The target is a bacterial thioesterase.

Target sequence: MAHEYRLTVRGYELDSFGHVNNAVYFNYCEQARWEILRTRDLFDYFLKNRLILVVAEARIRYAREAKVFDELAVHTDMAREAPYLVFDHTIKNRDTGEVVARGTIKTLLVDHDRIPHDIPDFFLG

Starting minibinder sequence: DRARLAAQAEAQIRRGFPDADARAIVREALARLPDGDLAFTVSYLYDPAGRVERVTLRFRLRTRRGGRDRFRRLLSVILDEDGVRYR

Here is the predicted structure of the unmutated complex.
Amino acid sequence: MAHEYRLTVRGYELDSFGHVNNAVYFNYCEQARWEILRTRDLFDYFLKNRLILVVAEARIRYAREAKVFDELAVHTDMAREAPYLVFDHTIKNRDTGEVVARGTIKTLLVDHDRIPHDIPDFFLG
Amino acid sequence: DRARLAAQAEAQIRRGFPDADARAIVREALARLPDGDLAFTVSYLYDPAGRVERVTLRFRLRTRRGGRDRFRRLLSVILDEDGVRYR
């Protein structure tokens, strides 16, 4: 399932070299996942069933730097790799078309006892 | 630029293990790496409570040949409860 989250780099996201702090790219990916939850009505499903997504593993590769006011897009694909719901993020500069970073986030759907549940098929489409 | 790469690697270590001497760890790693266009991949492993259990930095050497990027795997730096390992 493909999703696009667009953003403009903010001044406070920069490191001392004038480029986006590498840790901030994880925040861009996280917000992209929140947007998917909102647009797919998954957040209501989580609340109703008392479930949460917890991150089990996060990987990021940095390709190019980004600067303040750069226009970025986070493209996200979701897939099941049992027991994980996996989010593959590609962050691109919208003006140049170049990849800035790629992230892979493996999550588990857990209940209040932290017991993993199967990923429902409707999450994927 | 090795200075920028070092700062990026340090930030990733501090994100996972704030009390670690990230600067010393990265300095040791860079001392073992060749000159050139270096890059790294970072991986975080989390425990069930959501705390970082392990940070792995995988350094690679990027070379451009025939208009394509090529990567040679180099050093991995692994941080967890057992300490720091360079592999």

All structures and shifts in binding described here come from computation, not experiment.

## Mutant 1

Binder A11 grazes target N21, while binder L61 has no lasting target contact. What follows from A to R at position 11 plus L to D at position 61?

Prediction: The mutant comes out level with the start, and neither swap is kept. R11 hydrogen-bonds to target N21 without evident net benefit, and D61 stays unengaged.

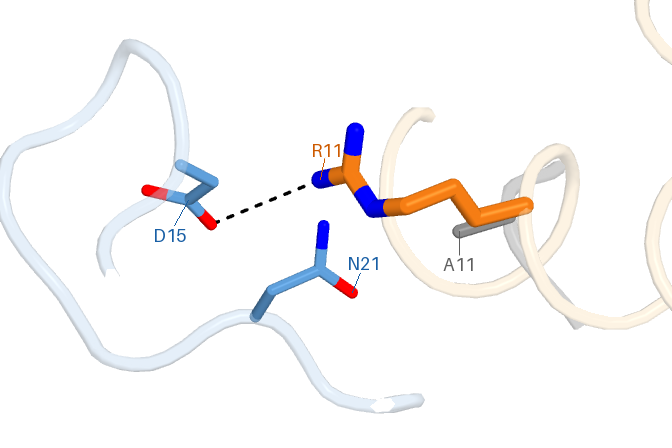
A to R at position 11 near target D15 and N21, with the old side chain gray, the new orange and target residues blue. Each close-up shows one of several predicted models, with close polar atoms joined by dashes; the text goes by what most predictions agree on, which may be fewer bonds.

## Mutant 2

Y46, in the binder's first strand, touches target V55 and A56 and pairs with A56's backbone. How does Y to P at position 46 fare?

Prediction: It falls far behind the start and is dropped. No reliable binding arrangement emerges, probably because proline lacks the amide hydrogen used in strand pairing.

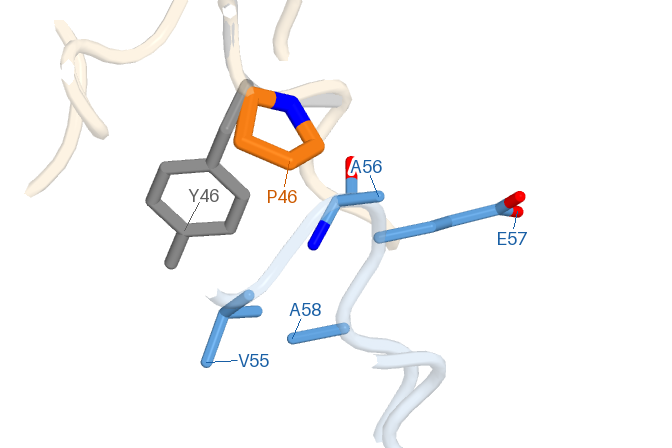
Y to P at position 46, overlaid on the earlier pose beside target V55 through A58.

## Mutant 3

Q12, in the binder's first helix, touches target N22 and hydrogen-bonds to target Y62. What does Q to L at position 12 do?

Prediction: This mutant comes out far ahead, becoming the best design so far. L12 loses the hydrogen bond but nestles against target N22, A23 and Y62, suggesting that this patch suits a nonpolar side chain.

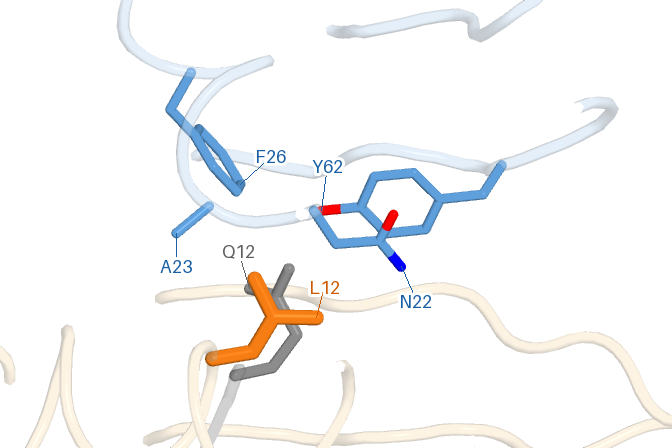
Q to L at position 12, with target N22, A23, F26 and Y62.

## Mutant 4

Binder Q8 hydrogen-bonds to target N22, and L12 contacts target N22, A23 and Y62. What about Q to R at position 8 with L to A at position 12?

Prediction: The pair lands behind the best design so far and is discarded. The binder sits differently, with both residues skimming target I115 and R8 also skimming target R114. Either swap could have removed an anchor.

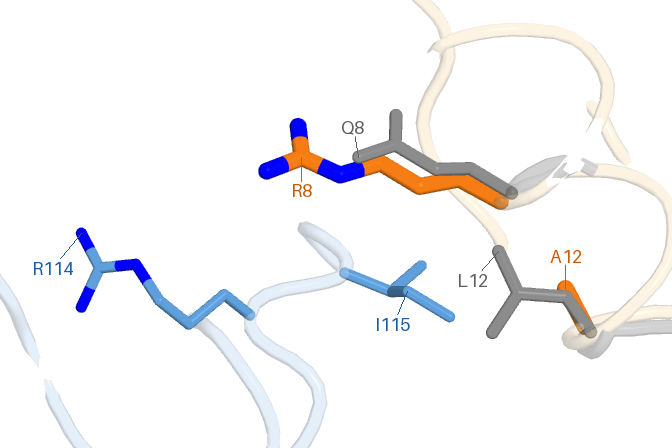
Q to R at position 8 and L to A at position 12 near target R114 and I115, with the old binder overlaid on the new pose.

## Mutant 5

F40, in the binder's first strand, rests against target Y62. Does F to Y at position 40 matter?

Prediction: The result is about even, so F40 stays. Tyrosine keeps the ring contact, and its added hydrogen bond to target N22 apparently contributes little.

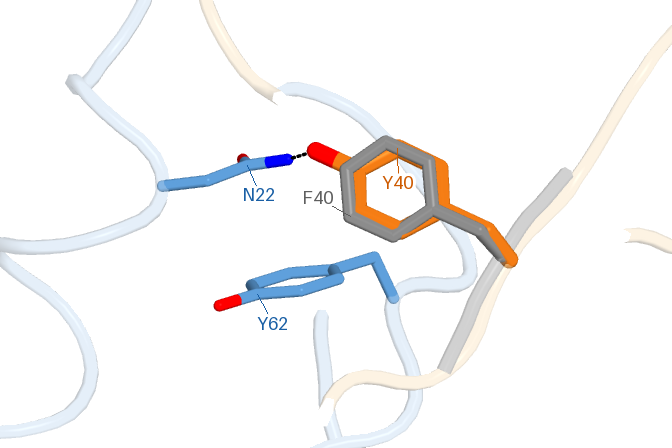
F to Y at position 40, with target N22 and Y62.

## Mutant 6

Binder T41 touches target R59 and R61, while Y46 lies against target V55 and A56. How do T to F at position 41 and Y to M at position 46 fare?

Prediction: They come out far behind and are dropped. Both positions keep their partners, and binder R4 gains a hydrogen bond to target H19, so the contacts leave this loss unexplained.

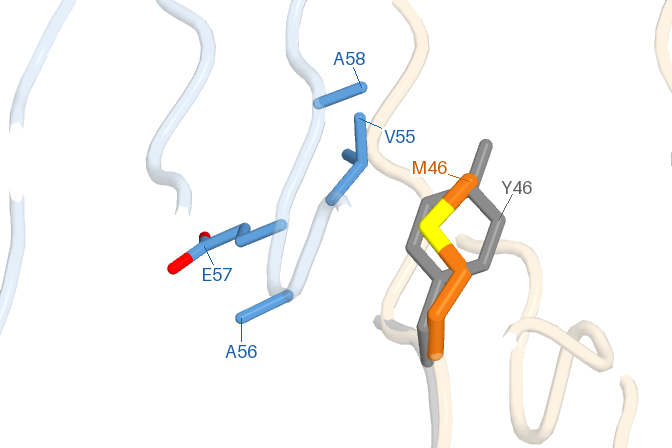
Y to M at position 46, with target V55 through A58.

## Mutant 7

Binder F40 leans on target Y62. What follows from F to N at position 40?

Prediction: The mutant ends far behind, and F40 stays. The binder cannot be placed with confidence, perhaps because a small polar amide cannot replace the contact between rings.

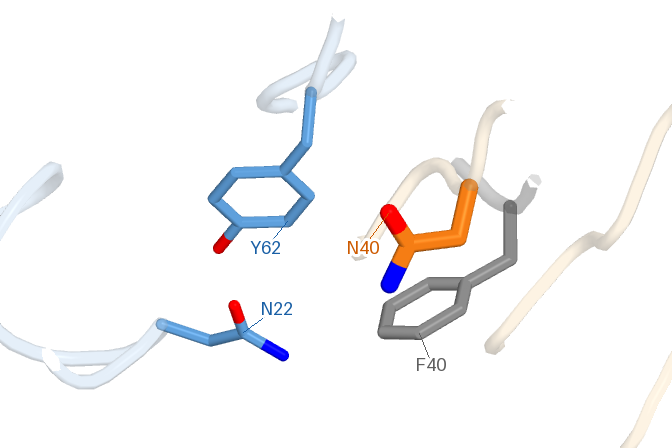
F to N at position 40, with target N22 and Y62.

## Mutant 8

On the binder's first helix, L12 contacts target N22, A23 and Y62, and R15 meets target F26. What about L to Y at position 12 with R to N at position 15?

Prediction: Far behind the best design so far, the pair is discarded. Y12 hydrogen-bonds to target N22 and Y62 and reaches F26, but N15 has no lasting partner and binder F40 leaves target Y62. Crowding by tyrosine or the loss of arginine's reach could be responsible.

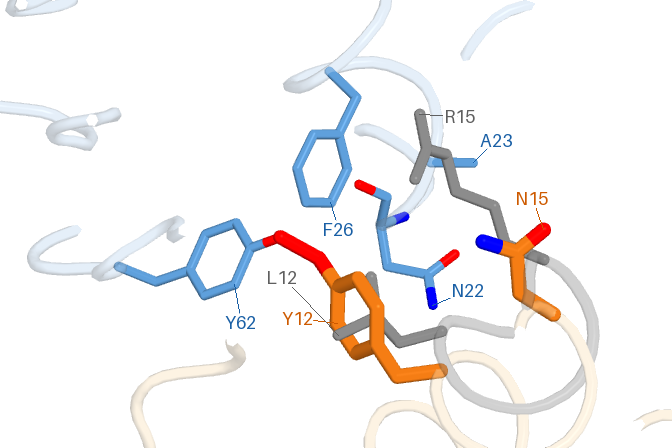
L to Y at position 12 and R to N at position 15, with target N22, A23, F26 and Y62.

## Mutant 9

L45, in the binder's first strand, only brushes target A56. What does L to Y at position 45 do?

Prediction: It comes out level and is not kept. Y45 reaches target E57, but this position seems to contribute little.

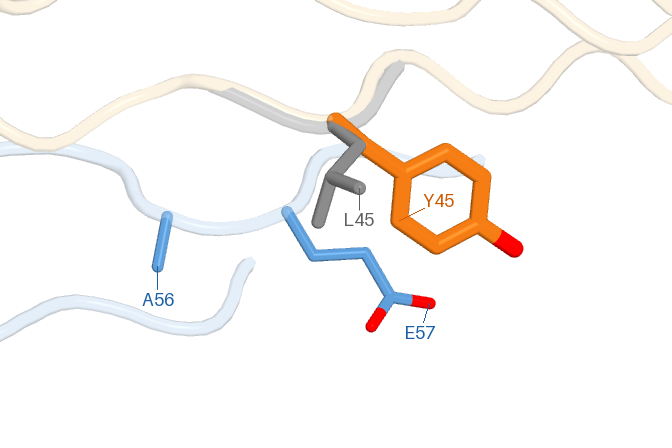
L to Y at position 45, with target A56 and E57.

## Mutant 10

Binder A7 touches target F17, and R62, in the binder's second strand, hydrogen-bonds to target A63's backbone. How do A to E at position 7 and R to Q at position 62 fare?

Prediction: Together they come out ahead, and both join the best design so far. E7 keeps the F17 contact and hydrogen-bonds to target S16, despite the target's acidic D15 nearby. Q62 preserves the backbone bond, and binder R4 gains bonds to target D15, H19 and V20. This richer loop network may explain the gain, though neither swap is tested alone.

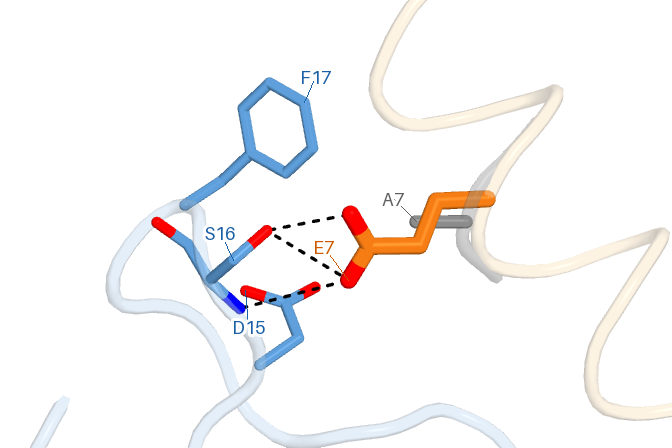
A to E at position 7, with target D15, S16 and F17.

## Mutant 11

Binder Y44 contacts target F26, and Y46 contacts target V55 and A56. What follows from Y to G at position 44 plus Y to L at position 46?

Prediction: This mutant falls far behind and is dropped. Both positions keep their backbone pairing, but packing against target F26 and A56 disappears there. The missing rings, or glycine's flexibility, may loosen the strand.

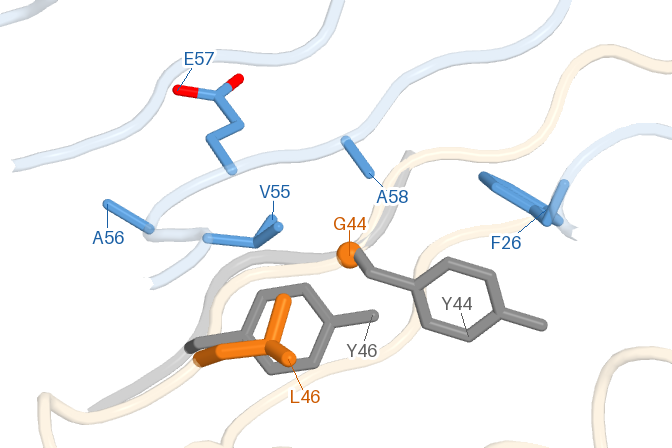
Y to G at position 44 and Y to L at position 46, with target F26 and V55 through A58.

## Mutant 12

Binder E7 hydrogen-bonds to target S16, touches target F17 and lies near target D15's negative charge. What does E to K at position 7 do?

Prediction: Lysine comes out behind, so E7 stays. K7 retains only the F17 contact, suggesting that the S16 bonds matter more than relieving repulsion.

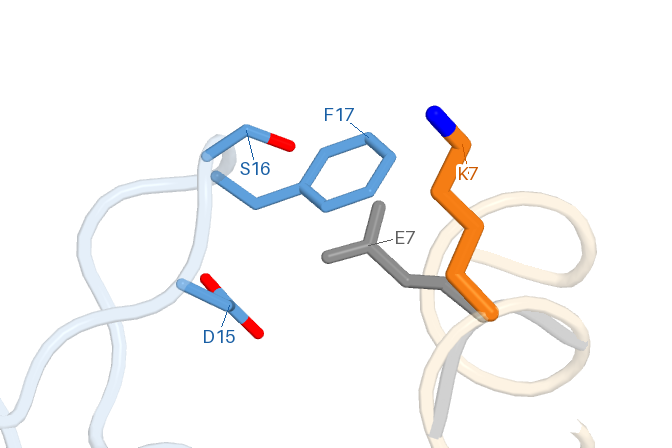
E to K at position 7, with target D15, S16 and F17.

## Mutant 13

In the binder's second strand, R60 touches the like-charged target R61 and hydrogen-bonds to target Y62's backbone, while binder L61 is unengaged. What about R to Y at position 60 with L to D at position 61?

Prediction: The pair finishes behind and is discarded. Neither new residue holds the target, and binder F40 loses its backbone bond to target Y62, hinting at disturbed strand pairing.

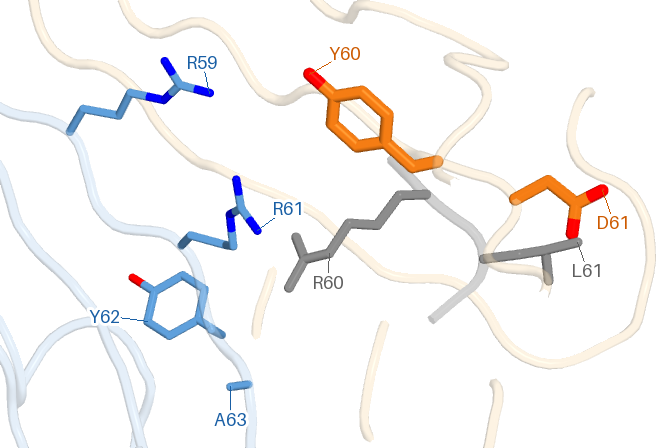
R to Y at position 60 and L to D at position 61, with target R59, R61, Y62 and A63.

## Mutant 14

Binder R60 lies against target R61 and bonds to target Y62's backbone. How does R to E at position 60 fare?

Prediction: Coming out ahead, it becomes the best design so far. E60 gives up the backbone bond but forms a salt bridge with target R61, likely turning repulsion into attraction.

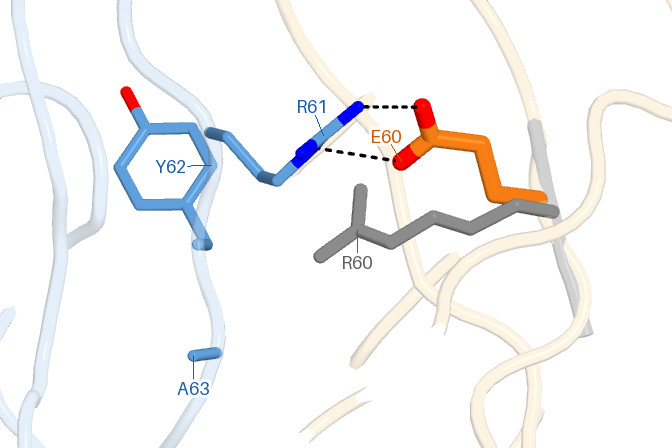
R to E at position 60, with target R61, Y62 and A63.

## Mutant 15

Binder F40 meets target Y62 through both ring and backbone. What follows from F to M at position 40?

Prediction: Methionine comes out behind, and F40 stays. Only the backbone bond survives. Given the tyrosine and asparagine results, an aromatic ring seems preferred.

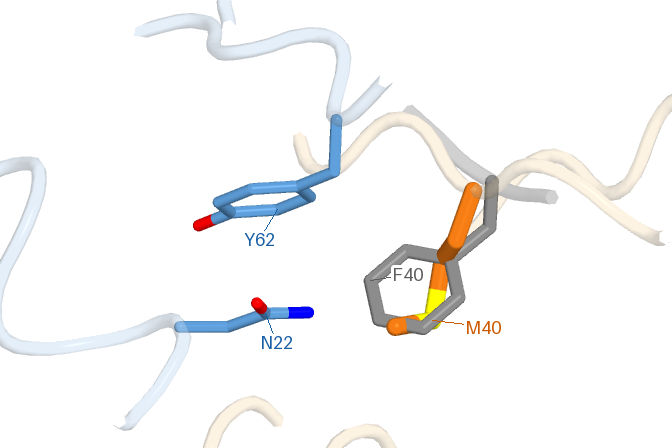
F to M at position 40, with target N22 and Y62.

## Mutant 16

Binder T41 contacts target R59 through R61 and hydrogen-bonds to R61, which also pairs with binder E60. What about T to A at position 41 with E to M at position 60?

Prediction: The mutant roughly ties with the best design so far and is not kept. Both new residues touch target R61 without polar bonds. Removing repulsion while keeping contact may matter more than the salt bridge itself.

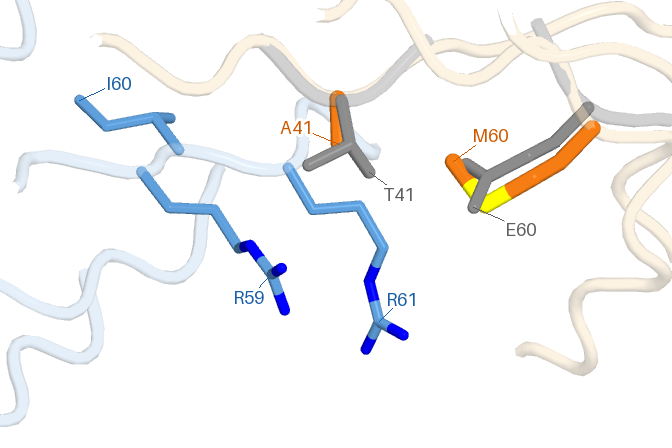
T to A at position 41 and E to M at position 60, with target R59, I60 and R61.

## Mutant 17

Binder Q8 touches target N21 and N22 and hydrogen-bonds to target D15 and N22's backbone. What does Q to M at position 8 do?

Prediction: It comes out far behind and is dropped. M8 merely touches target N22, and this polar site probably needs the hydrogen bonds that glutamine's amide supplies.

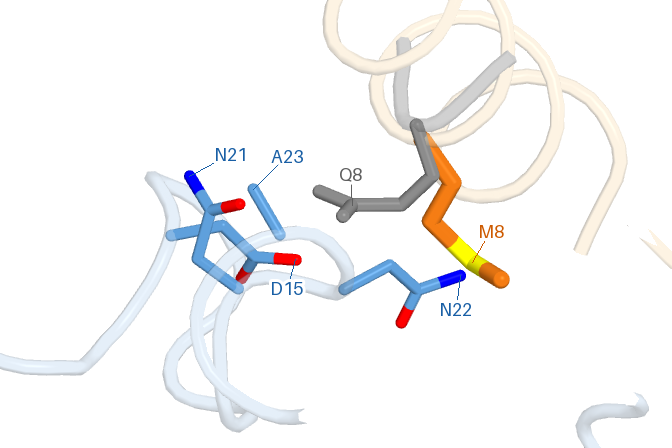
Q to M at position 8, with target D15, N21, N22 and A23.

## What the target wants

The overall best design, mutant 14, comes out far ahead of the start in the prediction. It carries A to E at position 7, Q to L at position 12, R to E at position 60 and R to Q at position 62.

Final sequence: DRARLAEQAEALIRRGFPDADARAIVREALARLPDGDLAFTVSYLYDPAGRVERVTLRFELQTRRGGRDRFRRLLSVILDEDGVRYR

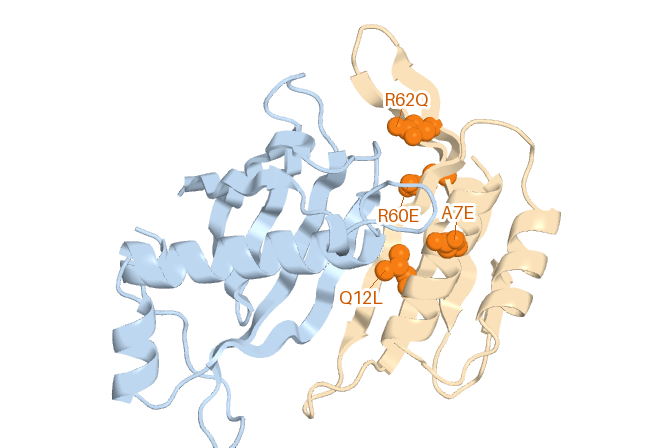
The final complex, with the target pale blue, the binder pale orange and side chains that differ from the start as orange spheres.

On the binder's first helix, the predictions favor hydrogen-bonding E7 and Q8, alongside R4, facing target D15 through N22, and a nonpolar L12 against target A23 and Y62. They favor a first strand paired with the target's backbone from A56 to Y62, with an aromatic ring at binder position 40 and probably tyrosines at 44 and 46. At binder position 60, they favor a side chain that touches target R61 without repelling it.

They disfavor proline at binder position 46, lysine at 7, methionine at 8 and losing the ring at 40. Extra contacts from positions 11 and 45 bring no clear predicted gain.